# Designing a minibinder against S100-A4

The target was protein S100-A4 from Neognathae.

Target sequence: MACPLEQALAVVVATFHKYSGNEGDKYKLNKAELKELLTKELPSFSKQTSEESLQKLMSSLDCNSDSEVDFQEYVTFLACMAMMCNDFFQDLPDKMPRRK

Starting minibinder: SSSSAAQIKQQIRITKILIIVAEVFKAQFKALLKELKEDLKEAKEEGDEEEAEEIEEWIEKAKIMIVMLEVIIKELEEELKELKKMQ

Here is the predicted structure of the unmutated complex.
């Protein structure tokens, strides 16, 4: 049984291929596949991601202007998210107050 | 050199991604702040002072996070401008 960090790395890799393997180039994500990945796997982030922000993200990740995101670019995005989370979410409790 | 130019181009991409991520996180905290303010109104109408005080603490945390993200976005936007001058 893999350790938690090893499991996390495996999930990162498997998640990319789950969405990139469905259409066209099986090793890259097009815009629709990226949107689906964000919606299903990162719903809190996706909920606040406007279509404009998604397009900007796609444009920023797309190194060779082929309108697709390769694995390296996907990992770069996840690293940016992790860095931001590390800086700002360390003191948040597990659960917010709830109304009845 | 062309290697230095490639490094600057990569730094520009990373900085743009960080700005986008920070803007989405700021939107998340603004949405949370709106919900907390509604919850506070309801707690005060019900006379639940202990819950109202807890909600006020969370409101202050959300406001602080928004301000920090605004500062970081501004710093990243300035860095992006400097990087683009190097192209």
């Amino acid at each position: 049984m893999a350790c938690p960090l090893e499991q996390a790395l495996a999930v990162v890799v498997a998640t990319f291929h789950k969405y990139s393997g469905n259409e066209g180039d099986k090793y890259k994500l097009n815009k629709a596949e990226l949107k689906e990945l964000l919606t299903k796997e990162l719903p809190s982030f996706s909920k606040q991601t406007s279509e404009e922000s998604l397009q900007k993200l796609m444009s920023s990740l797309d190194c060779n202007s082929d309108s697709e995101v390769d694995f390296q670019e996907y990992v770069t995005f996840l690293a940016c998210m992790a860095m931001m989370c590390n800086d700002f979410f360390q003191d948040l409790p597990d659960k917010m107050p709830r109304r009845k | 050199s062309s290697s230095s130019a490639a490094q600057i181009k990569q730094q520009i991409r990373i900085t743009k991604i960080l700005i986008i991520v920070a803007e989405v996180f700021k939107a998340q905290f603004k949405a949370l702040l709106k919900e907390l303010k509604e919850d506070l109104k309801e707690a005060k109408e019900e006379g639940d002072e202990e819950e109202a005080e807890e909600i006020e603490e969370w409101i202050e945390k959300a406001k602080i996070m928004i301000v920090m993200l605004e500062v970081i976005i501004k710093e990243l936007e300035e860095e992006l401008k400097e990087l683009k001058k190097m192209q």

All structures and effects described here were predicted by a model rather than measured, and real binding may differ.

## Along the binder's first helix

The first variant made the change A27V in helix 1 of the binder, where the alanine only grazed the target's Q48. It scored below the starting design, which remained the incumbent. The model could not place this variant reliably on the target, so any explanation is tentative. Valine favors helices less than alanine does, and its extra bulk may have been awkward here.

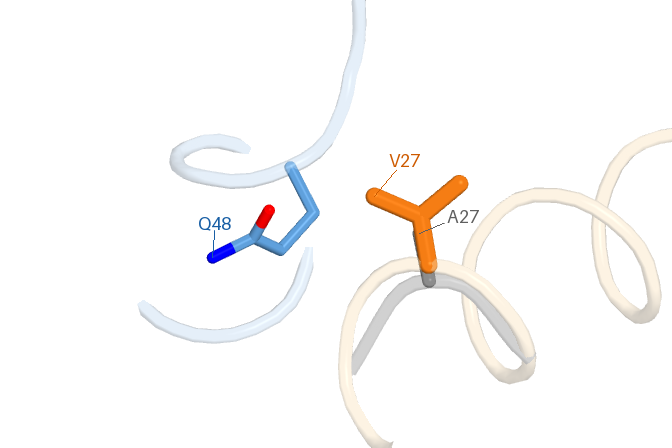
The binder's A27V change beside target Q48, with the old side chain in gray, the new one in orange and the target residue in blue. Here and below, any dashes link polar atoms that lie close in one sampled model; a bond that most other predictions lack is treated as absent in the text.

V24P replaced a helix 1 valine that rested against target F45 and Q48. The change was predicted to impair binding, and no dependable arrangement of the complex emerged. Proline lacks the backbone amide hydrogen that helical hydrogen bonding requires, so it probably distorted the helix where it met the target.

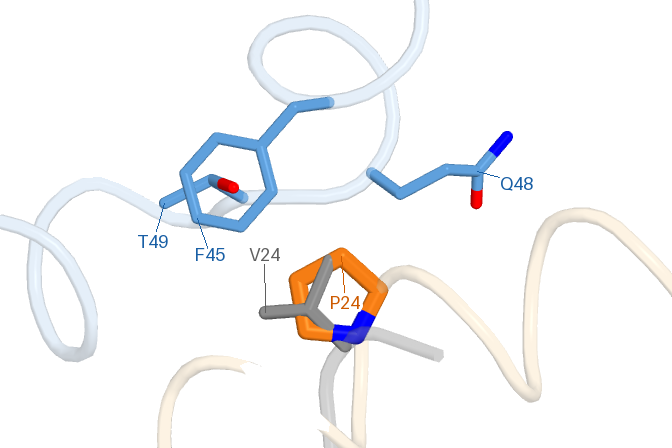
V24P in the binder, with target F45, Q48 and T49.

A22K put a lysine in place of a small helix 1 residue lying against target M84. By the model, this variant was far less likely to bind, and its position on the target was uncertain. A long, charged side chain plausibly could not be accommodated in a nonpolar space that had held only a methyl group.

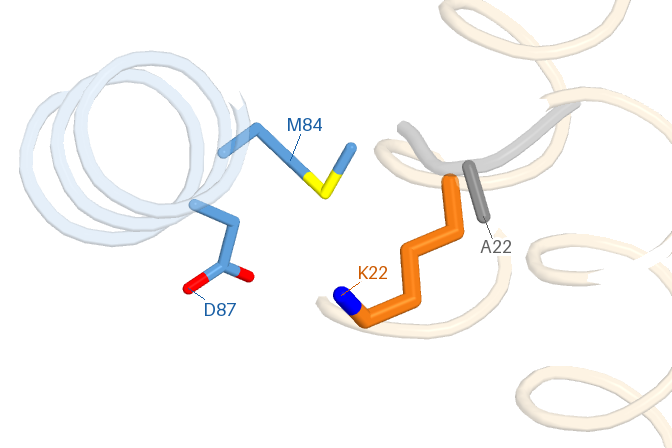
A22K in the binder, near target M84 and D87.

Farther along helix 1, L32K changed a leucine that touched M96 in the target's C-terminal tail. It was predicted to weaken binding relative to the starting design. The resulting complex was too uncertain for its contacts to be read, although the loss of a nonpolar contact may have mattered in this particular sequence background.

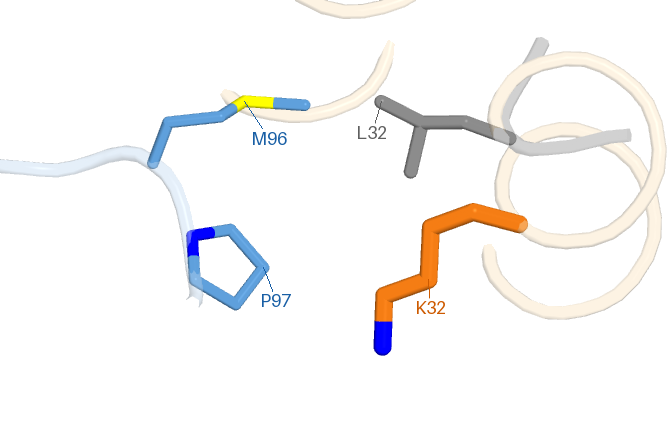
L32K in the binder, with target M96 and P97.

I20Q altered a helix 1 isoleucine that leaned on target K56 and L57. The variant scored far below the incumbent, and the model found no convincing way to dock it. Isoleucine can cover both a leucine and the hydrocarbon stem of a lysine, a role for which polar glutamine was probably ill suited.

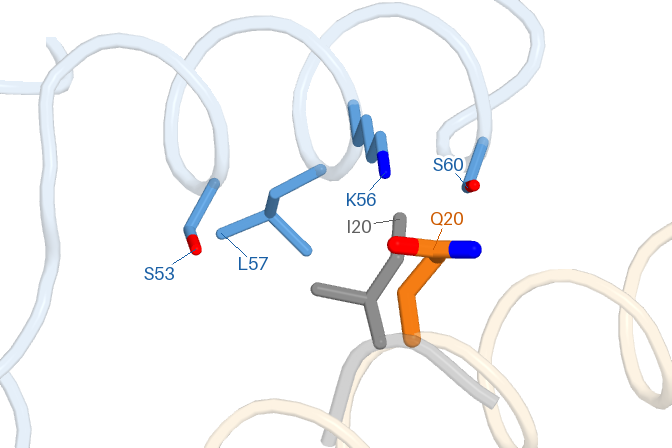
I20Q in the binder, alongside target S53, K56, L57 and S60.

R13K exchanged one positive residue for another early in helix 1, where the arginine met C63 in a target loop. Predicted binding was essentially unchanged, and the arginine was kept. The lysine made only glancing contact with target S60, L61, C63 and E73, which suggested that little depended on arginine's particular shape.

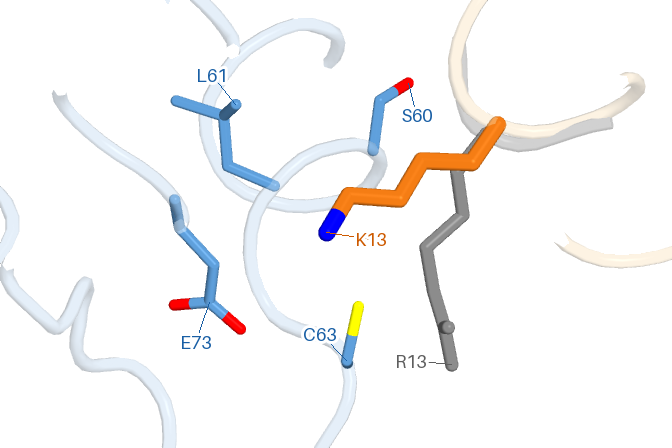
R13K in the binder, with target S60, L61, C63 and E73.

One helical turn away, K16Y replaced a binder lysine that just brushed target S60. The model judged this variant less likely to bind, so the starting design stayed in place. With no trustworthy structure for the complex, the contacts offered no explanation.

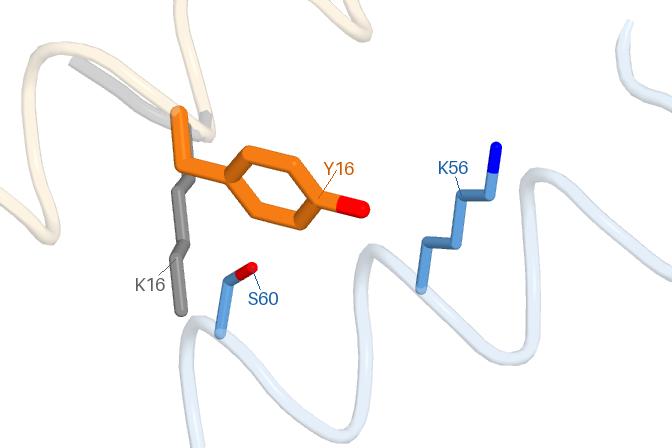
K16Y in the binder, beside target K56 and S60.

## The target's C-terminal helix and tail

In helix 2 of the binder, M65K changed a methionine that lay against target F88. It was predicted to improve binding, and the variant became the incumbent. The lysine kept the F88 contact and added a salt bridge to target D91. Elsewhere, binder L18 reached target M84, while binder W58 lost touch with target P93. Lysine probably suited this site because its hydrocarbon stem could cover the aromatic ring while its charged tip met the nearby acid.

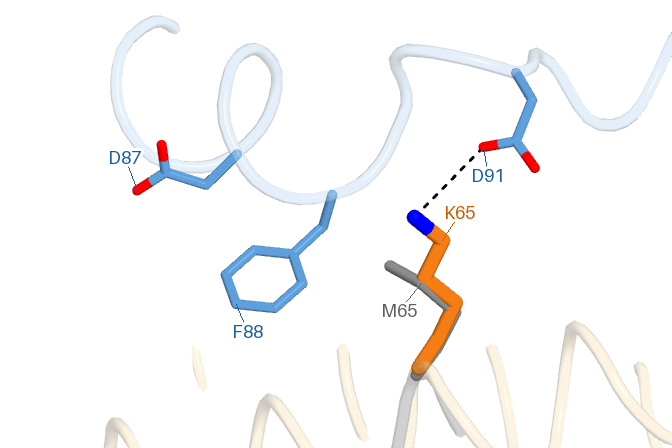
M65K in the binder, with target D87, F88 and D91.

L36F, made on the M65K incumbent, enlarged a helix 1 residue that had no consistent partner on the target. The variant scored about level with the incumbent and was not carried forward. The phenylalanine reached target M96, and binder D39, E42 and E46 gained contacts with target R98, the last two as salt bridges. These additions all involved the tail, which may have been too flexible to reward them.

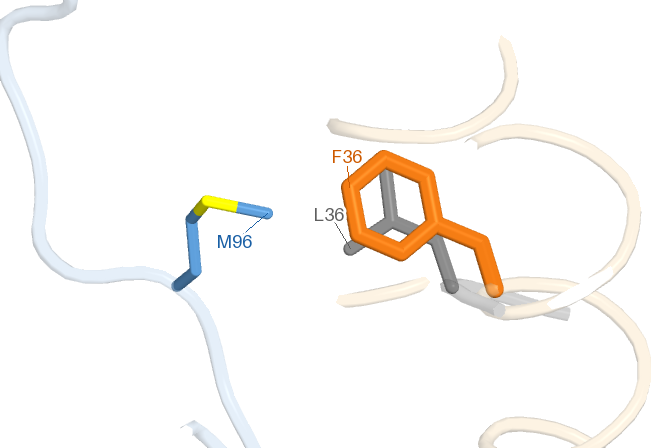
L36F in the binder, near target M96.

F25R replaced a helix 1 phenylalanine nestled among target F45, M84, C85 and F89. The change was predicted to weaken binding and was dropped. The arginine gave up those partners for a salt bridge with target D94, while binder V21 gained contact with target F77. The new charge pair apparently could not make up for removing an aromatic ring from a hydrophobic pocket.

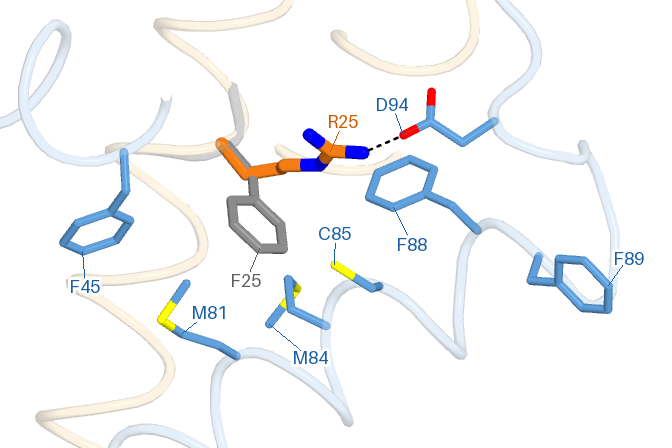
F25R in the binder, with target F45, M81, M84, C85, F88, F89 and D94.

M68Q altered another helix 2 methionine that touched target F88. By the model, binding was about as likely as before, and the incumbent stood. Glutamine maintained the F88 contact, and binder W58 gained a hydrogen bond to the backbone of target K95. A polar side chain of similar length seemed able to do methionine's job here.

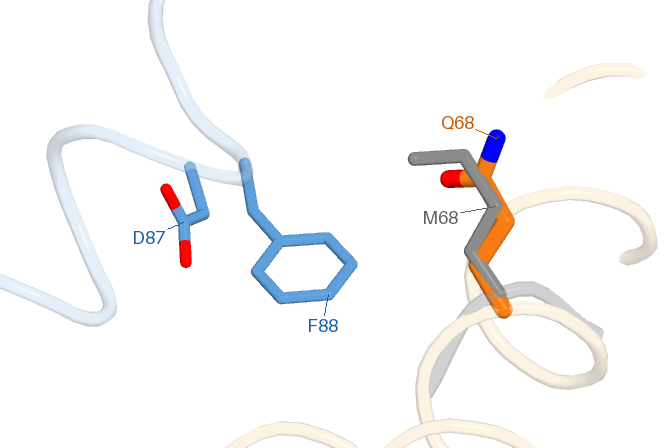
M68Q in the binder, beside target D87 and F88.

## The middle of the binder's first helix

Q28M changed a binder glutamine that hydrogen-bonded to the backbone of target S44 and lay alongside target Q48. This variant scored above the incumbent, and M65K+Q28M went forward. Methionine gave up the hydrogen bond but settled against both S44 and Q48. Binder V21 and W58 picked up target F77 and P93, respectively, while binder L18 lost target M84. Close nonpolar contact may have been worth more than a hydrogen bond that water could also supply.

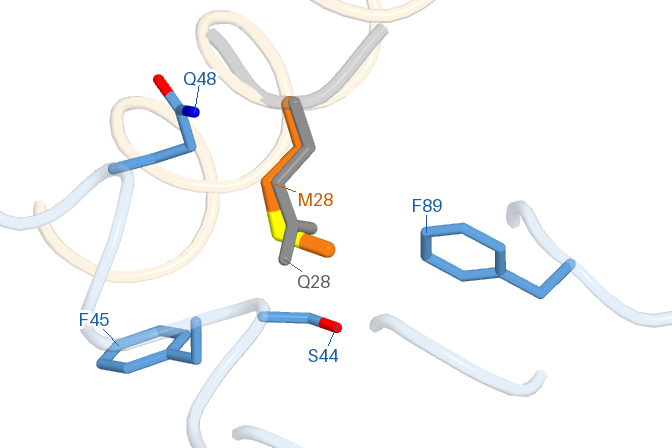
Q28M in the binder, with target S44, F45, Q48 and F89.

L32K was then tried on M65K+Q28M, in which the binder's leucine still touched target M96. This time it made no appreciable difference to predicted binding, and the leucine was retained. The lysine found no lasting partner, and binder I55 lost contact with target P97. The same change had been unfavorable in the starting design, so the interface may by now have had enough support elsewhere to tolerate a looser hold on the tail.

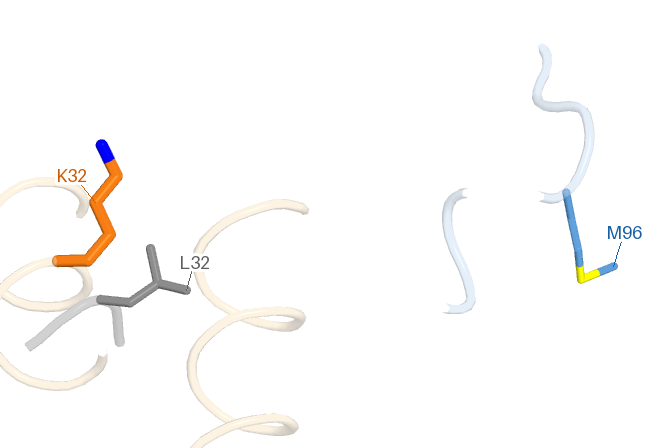
L32K in the binder, beside target M96.

## Around the target's C80 and M84

V21I added a methylene group to a helix 1 valine surrounded by target F45, F77, M81 and M84. It was predicted to strengthen binding, making M65K+Q28M+V21I the incumbent. Isoleucine kept all those partners and also reached target C80. Nearby, target M84 gained contact with binder L18 and lost it with binder A22. The slightly larger side chain probably filled spare room in the hydrophobic pocket.

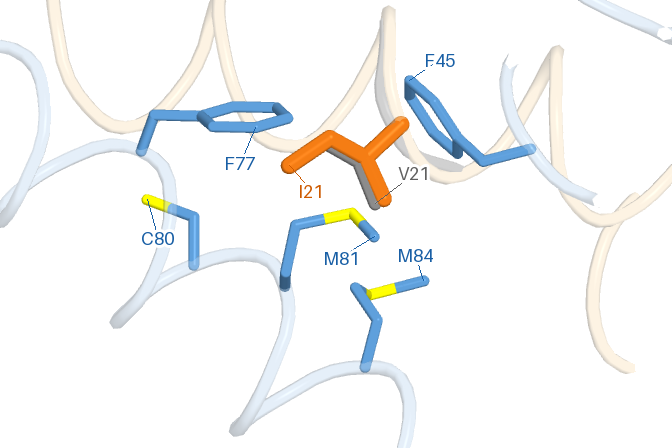
V21I in the binder, among target F45, F77, C80, M81 and M84.

L18E introduced an acid into helix 1 where leucine covered target C80 and M84. The variant was less likely to bind, by the model, and was set aside. Glutamate made only faint contact with those residues, and the binder's acidic side chains near target R98 and R99 rearranged their pairings. The likely cost was replacing hydrophobic cover with a charge that preferred to stay in water.

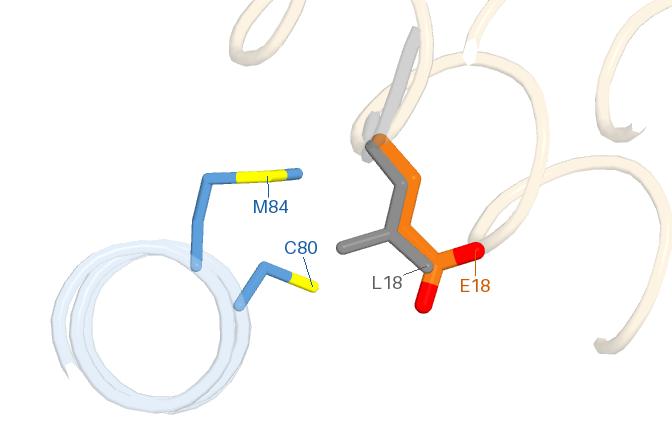
L18E in the binder, with target C80 and M84.

Back in helix 2, I72K replaced an isoleucine that sat against target F88. The model rated this variant more likely to bind, and the change joined the incumbent. Lysine touched target M84 as well as F88 but formed no salt bridge of its own. Among other shifts, binder E42 and E46 gained salt bridges to target R99, binder D39 lost one, and binder F29 parted from target F88. Lysine's longer reach may have helped, though its effect could not be separated from these rearrangements.

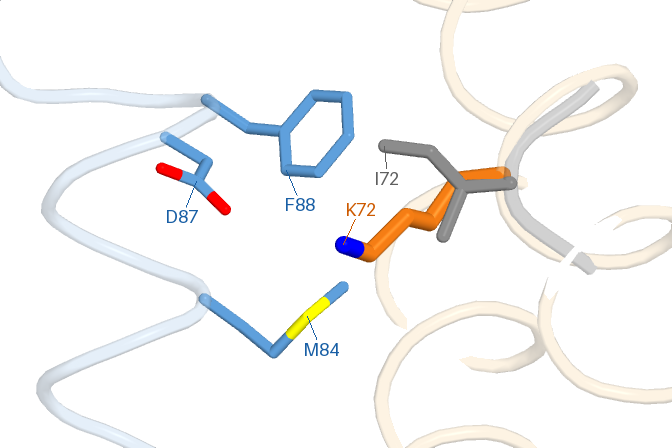
I72K in the binder, near target M84, D87 and F88.

I21F put an aromatic ring at the helix 1 position where isoleucine contacted target F45, F77, C80, M81 and M84. The change was predicted to impair binding severely, and isoleucine stayed. Phenylalanine touched the same residues, and binder I17 gained target L57. However, binder F25 lost target M81, binder K72 lost target M84, and binder K65 lost its hydrogen bond to the backbone of target F88. A pocket with room for a little more than valine was probably overfilled by the ring, which then displaced neighboring contacts.

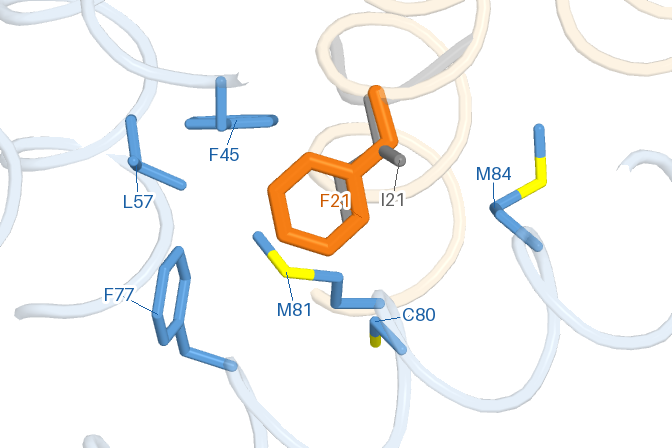
I21F in the binder, among target F45, L57, F77, C80, M81 and M84.

L18F placed the same ring one turn earlier, where the binder's leucine met target C80 and M84. The variant scored on a par with the incumbent and was not adopted. Phenylalanine kept both partners and added target M83, while binder K72 lost contact with target M84. Taken with L18E, this suggested that nonpolar character mattered more than exact size at position 18.

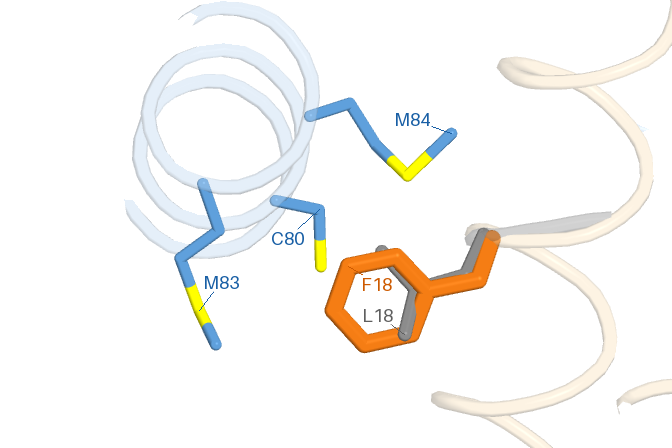
L18F in the binder, with target C80, M83 and M84.

I17V shortened a helix 1 isoleucine that touched target L61 and C80. It was predicted to leave binding much as it was, so the incumbent was unchanged. Valine retained those contacts and also met target L57 and S60, while binder E51 lost its contact and salt bridge with target R99. Either branched, nonpolar residue appeared to fit this site.

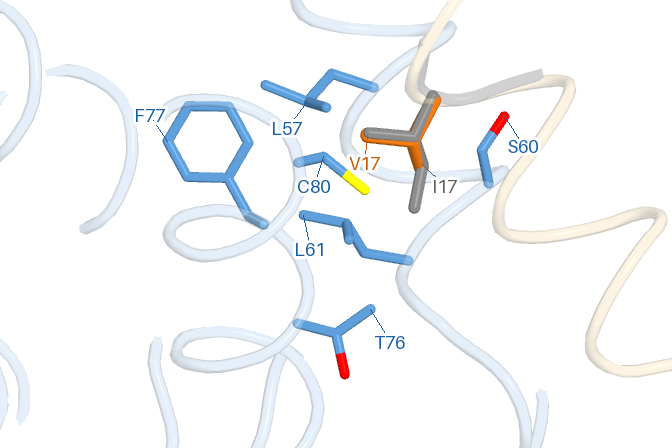
I17V in the binder, with target L57, S60, L61, T76, F77 and C80.

## The whole interface

The best design overall was M65K+Q28M+V21I+I72K. It scored far above the starting design, and its interface was modelled with confidence.

Final sequence: SSSSAAQIKQQIRITKILIIIAEVFKAMFKALLKELKEDLKEAKEEGDEEEAEEIEEWIEKAKIKIVMLEVKIKELEEELKELKKMQ

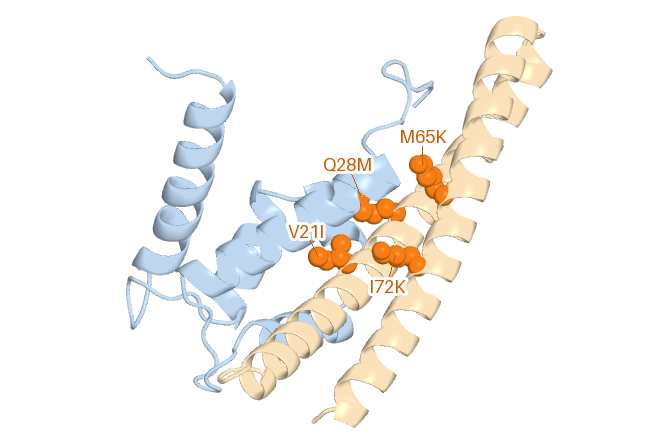
The final complex, with the target in pale blue, the binder in pale orange and the side chains that differ from the start as orange spheres.

The predictions favored a hydrophobic face on binder helix 1, centered on positions 21 and 25 and set against target F45, F77, C80, M81, M84, C85 and F89. Position 21 was sensitive to size: isoleucine was preferred to valine, and phenylalanine fared far worse than isoleucine. Position 25 favored its aromatic ring over arginine. Around this center, the model preferred isoleucine at binder position 20, alanine at 22 and 27, valine at 24 and methionine at 28. It accepted leucine or phenylalanine at 18, and isoleucine or valine at 17.

On binder helix 2, the predictions favored long side chains lying across target F88. Lysine suited position 65, where it also paired with target D91, and position 72, where it reached target M84. Position 68 took either methionine or glutamine. The target's tail was held by binder W58 and by acidic binder residues around target R99, but the extra tail contacts that came with L36F brought no predicted gain.

The changes to avoid, by the model, were charged or polar residues on the hydrophobic face at binder positions 18, 20, 22 and 25, proline within the contact helix, tyrosine at 16 and too much bulk at 21. New charge was favored at the rim of the hydrophobic patch, where a side chain could keep its nonpolar contact and probably still reach water or an opposite charge.